The target is a DUF2922 domain-containing protein from Marinilactibacillus, or possibly one domain of it.

Target sequence: MNKINVTLFYNDSFPKKYVLSNEDAVDLIKLIKEDVSEFEIKENTYKTEELSSISFSDVDYEGQVQGVAIQFNEQ

Its binding site combines an exposed strand edge, a hydrophobic patch between strands and a helix, and polar loops on either side. The binder is a 75-residue minibinder.

Starting sequence: QFYNNGRRLRLVLIVAEKDPGISPEEYQRRLRRILALYLMIERLLPEEDLDPVEDYPTDEEIDRLEREFRRRGVI

This is the structural model for those sequences.
């Protein structure tokens, strides 16, 4: 099963880190694309409007994080 | 650039700092995996209706992205 590290970054808050299946990560990206107000990961609820970025990284390469991030910028 | 409910979404490549003590071959393998991840996420963000995992990028697509990022000085 392919898995991916997903890290949620909030302003002035501790980042929240999860290991998700590829399918769950895609579902999260779709929710972000649809701009839902809240979403849920592992029974925890998060507000999209407070999210500053989401990063995705390979679970196999701990300690040296390379990845891709979706950043949110206000217009 | 992508727009979501008035907020601009930006897809960013996260690259490790210089030589992290891994072999050049391992560094290149990790880089190509991150480039593939970038392409997969990039395809999800602008489109309304995507099937996950069916469209893993080809080696040619990854090569093209790598050349573009090297030309821009990102990697």
């Amino acid at each position: 099963m392919n898995k991916i590290n997903v890290t949620l970054f909030y302003n002035d808050s501790f980042p929240k880190k999860y290991v998700l299946s590829n399918e769950d990560a895609v579902d999260l990206i779709k929710l972000i694309k649809e701009d839902v107000s809240e979403f849920e990961i592992k029974e925890n609820t998060y507000k999209t409007e407070e999210l500053s970025s989401i990063s995705f990284s390979d679970v196999d390469y701990e300690g040296q994080v390379q990845g891709v991030a979706i950043q949110f910028n206000e217009q | 650039q992508f727009y979501n409910n008035g907020r601009r979404l930006r897809l960013v490549l996260i690259v490790a700092e210089k030589d992290p003590g891994i072999s050049p071959e391992e560094y290149q393998r990790r880089l190509r995996r991150i480039l593939a991840l970038y392409l997969m996420i990039e395809r999800l963000l602008p489109e309304e209706d995507l099937d996950p995992v069916e469209d893993y990028p080809t080696d040619e697509e990854i090569d093209r992205l790598e050349r573009e990022f090297r030309r821009r000085g990102v990697i």

At the start, binder residues R10, V12 and I14 pair through their backbones with target Q71, A69 and G67, while a binder helix lays L37, I41 and L44 across the patch. Below, residues belong to the binder unless marked as the target's. All structures and outcomes come from comparing computed models, and none is measured.

In the presence of L11R+E48D, predicted binding appears diminished. The variant cannot be placed reliably on the target. L11 ordinarily rests on target V68, whereas E48 only grazes target K33, so putting a charge on the hydrophobic face of the strand is the likelier problem.

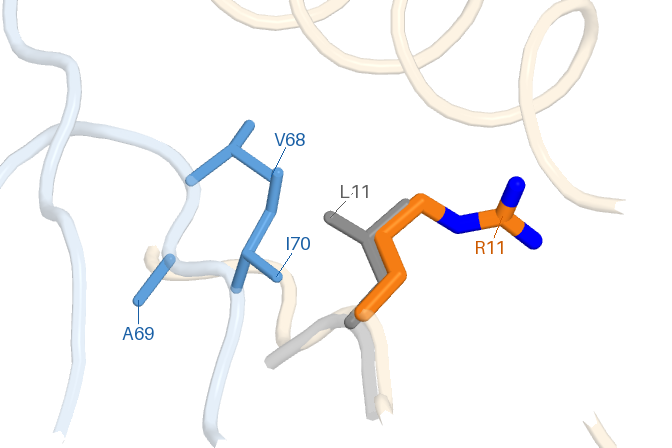
L11R, with the old side chain in gray, the new one in orange and target V68, A69 and I70 in blue. Throughout, dashed lines are the polar contacts of just the one model drawn; the text follows the consensus of the predictions, so the two can differ.

With I14M+L44N, predicted affinity is about maintained, and the starting design stays. M14 preserves the backbone bond to target G67 and adds packing on target V68. In the helix, N44 still meets target V26 but loses target I29 and K33. A gain and a loss may be cancelling.

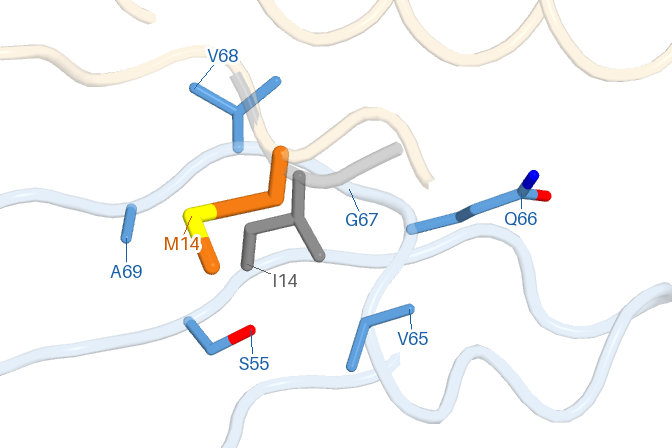
I14M beside target G67, V68 and A69.

Should L11P+L13K+L44P be made, recognition of the target is expected to deteriorate. No dependable bound arrangement emerges. Proline lacks the backbone NH that strands and helices use for hydrogen bonding, and here it replaces a packing leucine in each. L13K also adds charge to the strand, so any of them could contribute.

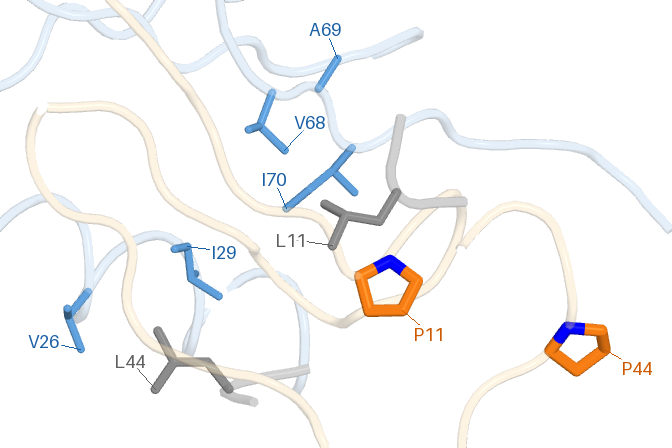
L44P and L11P laid onto the earlier design's pose, near target V26, I29, V68 and I70.

For R7M+I14Y+L45F, the computed verdict is an impaired binder. Its position on the target is uncertain, leaving only the old contacts as clues: R7 on target E49 and F72, I14 on target G67 and A69, and L45 on target I70. The new rings may crowd the interface, or the arginine may be missed.

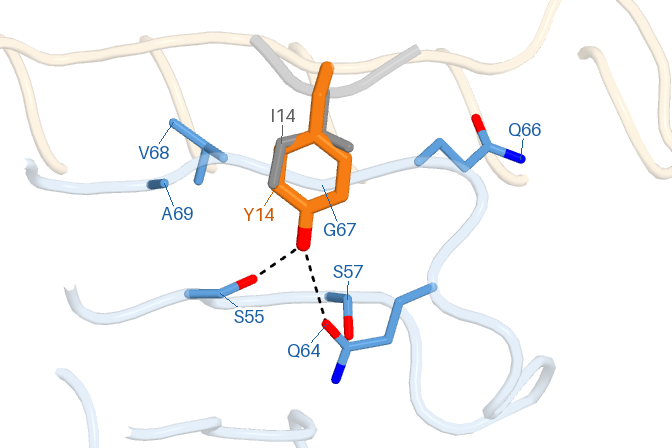
I14Y among target Q66, G67, V68 and A69.

Y3H roughly matches the best design so far in predicted binding and is not kept. The loop tyrosine leans on target Q75, while histidine finds no lasting partner. This contact at the very end of the target chain seems dispensable.

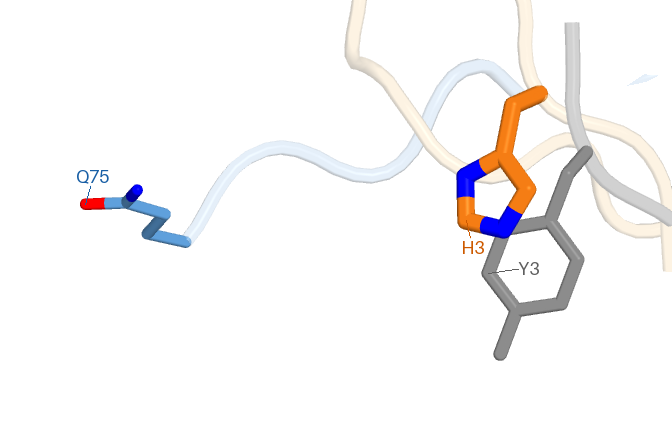
Y3H near target Q75.

In terms of modelled binding, R8P is an improvement and is carried forward. Just ahead of the strand, proline retains the backbone bond with target N73 and packs on that residue, where arginine lay against target Q75. N5 also gains a hydrogen bond to target T48. Proline restricts backbone motion, so it may hold this loop in a shape ready for pairing.

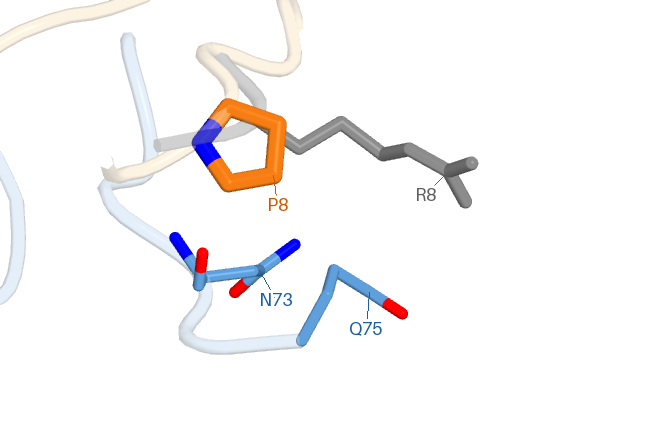
R8P beside target N73 and Q75.

With A16P+E47G added, predicted binding appears enhanced, and both loop mutations are kept. P16 only brushes target Q66, which alanine packed against, and G47 lacks the earlier backbone bond to target K33. Since I14 and L44 lose contacts too, the interface does not explain the gain.

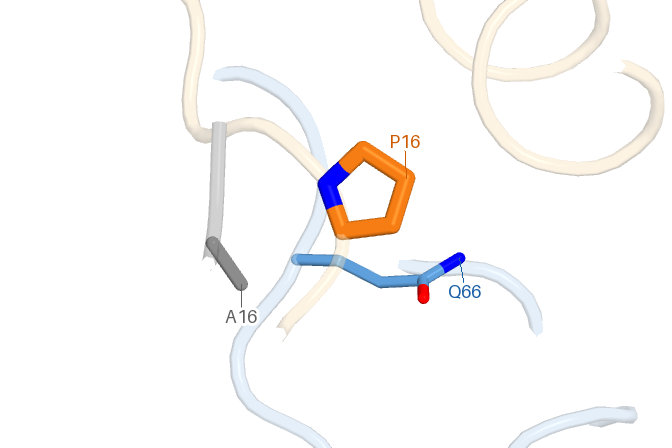
A16P near target Q66, with the old binder laid onto the new pose.

N4V+Q28E+P52F leaves predicted affinity about level and is set aside. Valine gives up the hydrogen bonds from N4 to target T48 and the backbone of target I32, resting on target D35 instead. In another loop, F52 adds target I4 to the contacts proline made. Helix position 28 has no steady partner either way. Opposing effects could be hidden here.

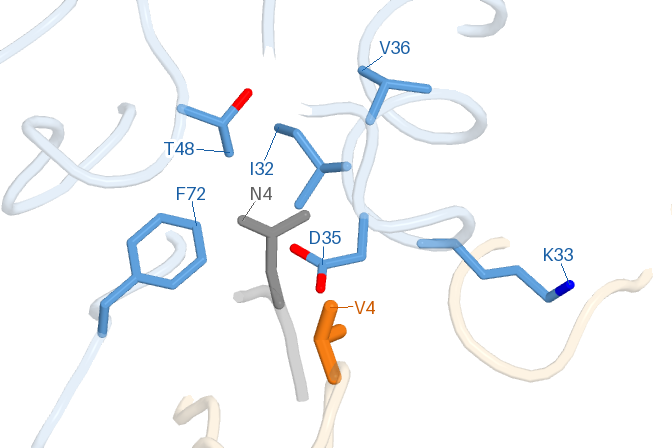
N4V among target I32, D35, T48 and F72.

Should L50V be made, recognition is predicted to continue essentially unaltered, so the best design so far stands. Both leucine and valine merely skim target V26 from this loop, leaving little packing to gain or lose.

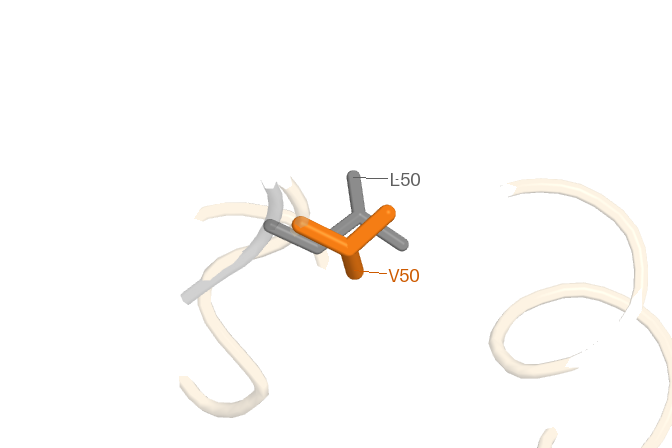
L50V, with no target residue close enough to be drawn.

The V12A+L44D+V53L variant is modelled as a weaker binder. A12 retains the backbone bond to target A69 and the packing on target Q71, and loop position 53 has little contact before or after. D44, however, leaves target V26 and I29 for target K30. Replacing leucine with a carboxylate at the hydrophobic patch is a plausible cause, though it is not tested alone.

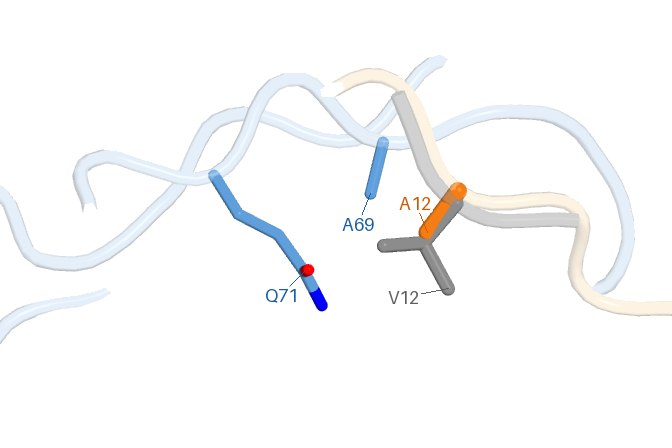
V12A beside target A69 and Q71.

L11I is predicted to underperform the best design so far. Leucine packs on target V68, but isoleucine makes only glancing contact with target V68 and A69. The two are equal in size and similarly hydrophobic, so shape probably matters: isoleucine branches closer to the backbone and seems to fill this space less well.

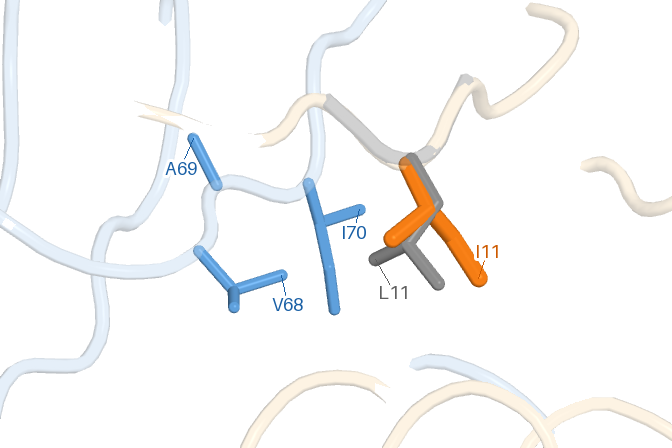
L11I facing target V68, A69 and I70.

In terms of predicted binding, L11K+D19K is a large step backward. K11 loses the packing on target V68, while loop position 19 remains at the fringe of target Q64. Lysine on the strand's hydrophobic face is the natural suspect, in keeping with the other variants that replace L11.

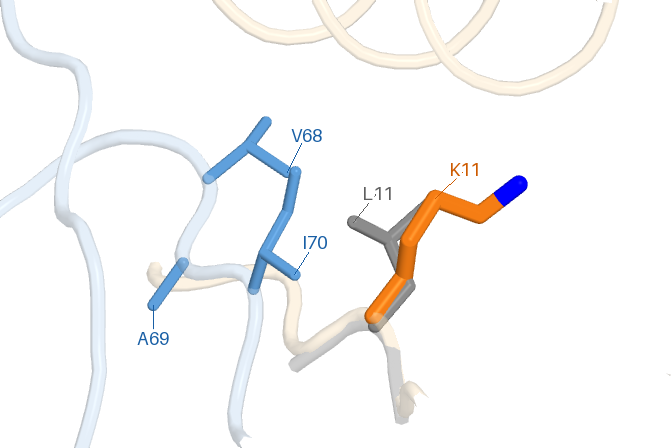
L11K with target V68, A69 and I70.

In the presence of Y3R+R7M, computed binding appears diminished. Position 3 stays peripheral. In the best design so far, R7 donates hydrogen bonds to the backbone of target T48 and L51 and lies against target E49 and F72. Methionine's side chain cannot donate such bonds and holds no steady contact, which probably accounts for the loss.

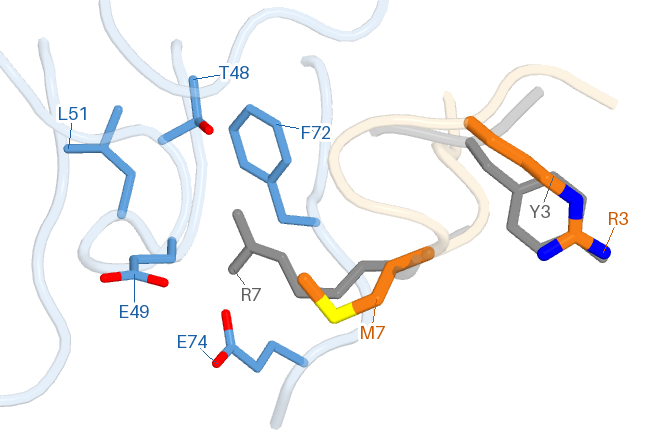
R7M and Y3R, shown with target T48, E49, L51 and F72.

With L9V+R33S, expected affinity is roughly maintained, and neither mutation is adopted. The shorter V9 keeps target F72 but no longer reaches target I70. In the helix, serine forfeits salt bridges to target D58 and D60 and a hydrogen bond to target Y61. These may be worth less than they look, as is common where water competes for polar groups.

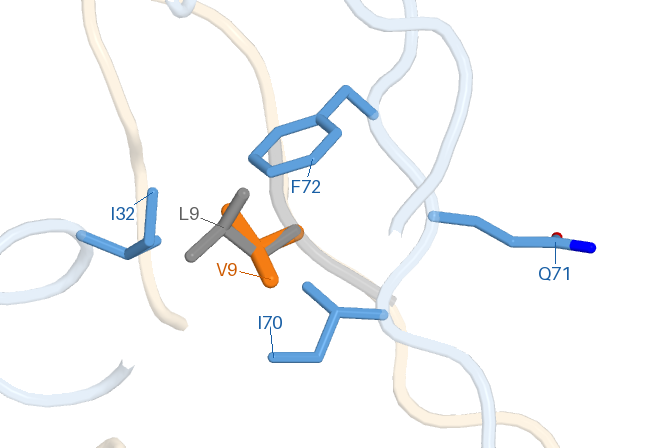
L9V near target I32, I70 and F72.

Should P52F be made alone, recognition is predicted to improve, and this mutation is carried forward. The ring keeps proline's contacts with target N22 and V26 and reaches target I4, plausibly covering more hydrophobic surface. The same mutation gives no net gain alongside N4V+Q28E, which suggests that pair carries a cost, most likely the lost N4 hydrogen bonds.

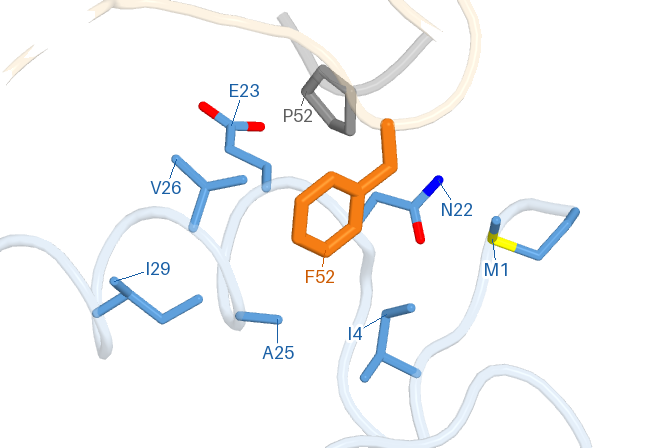
P52F beside target I4, N22 and V26.

For L37F+P46R+L50V, the computed verdict is an improved binder, and all are kept. Helix position 37 shifts from target F56, S57 and V68 to target I4, which F52 releases. Positions 46 and 50 still scarcely meet the target. Elsewhere, R7 gains hydrogen bonds to the backbone of target E49 and F72, and E26 bonds to target Y61. Repacking around F37 may help, but its share cannot be separated.

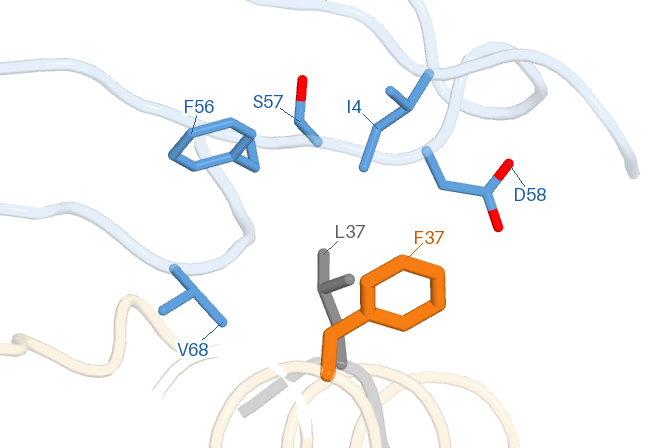
L37F among target I4, F56, S57 and V68.

R10W+G47R falls far short of the best design so far in predicted binding. W10 keeps the backbone pairing with target Q71 but exchanges the additional hydrogen bond to it for packing on target N73 and E74. R47 brings a positive charge against target K33, and N4 loses its bonds to target V36 and T48. Both repulsion and lost hydrogen bonds could contribute.

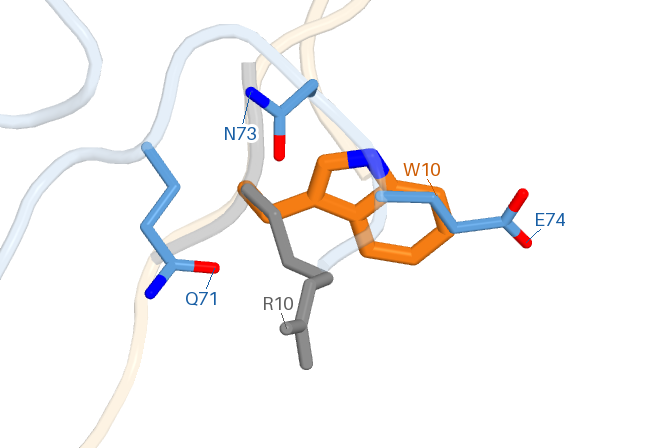
R10W beside target Q71, N73 and E74.

The best design overall carries R8P+A16P+L37F+P46R+E47G+L50V+P52F. It is predicted to bind far better than the start, with a confidently modelled interface.

Final sequence: QFYNNGRPLRLVLIVPEKDPGISPEEYQRRLRRILAFYLMIERLLRGEDVDFVEDYPTDEEIDRLEREFRRRGVI

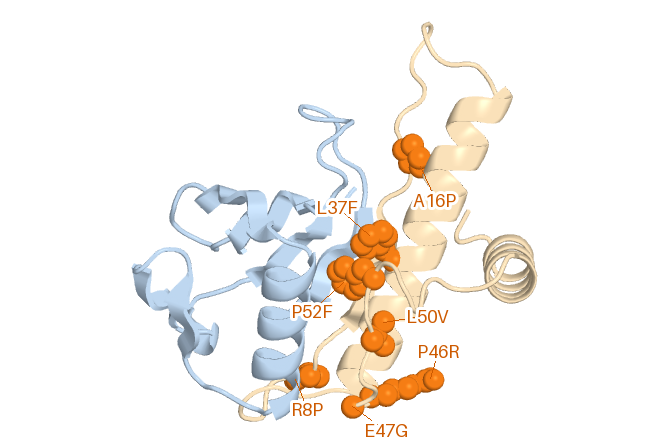
The final complex, with the target in pale blue, the binder in pale orange and side chains that differ from the start as orange spheres.

Against this target, the predictions favor a strand whose positions 10, 12 and 14 pair with target Q71, A69 and G67, with leucine at 11 to fit against target V68 and I70. Beside it, they favor a hydrophobic helix face, with Y38, I41, L44 and L45 covering target V26, I29, F56, V68 and I70. Phenylalanine at 52 extends that cover, and phenylalanine at 37 is at least compatible with it. The loop before the strand does best with proline at 8 and with hydrogen-bonding side chains, N4 and R7, that can reach the target's backbone.

Positions 3, 9, 33 and 50 appear more forgiving. The predictions argue against charge, proline or even isoleucine at 11. On the less direct evidence of combined mutations, they also discourage aspartate or proline at 44, methionine at 7, and tryptophan at 10 together with a positive charge pressed against target K33.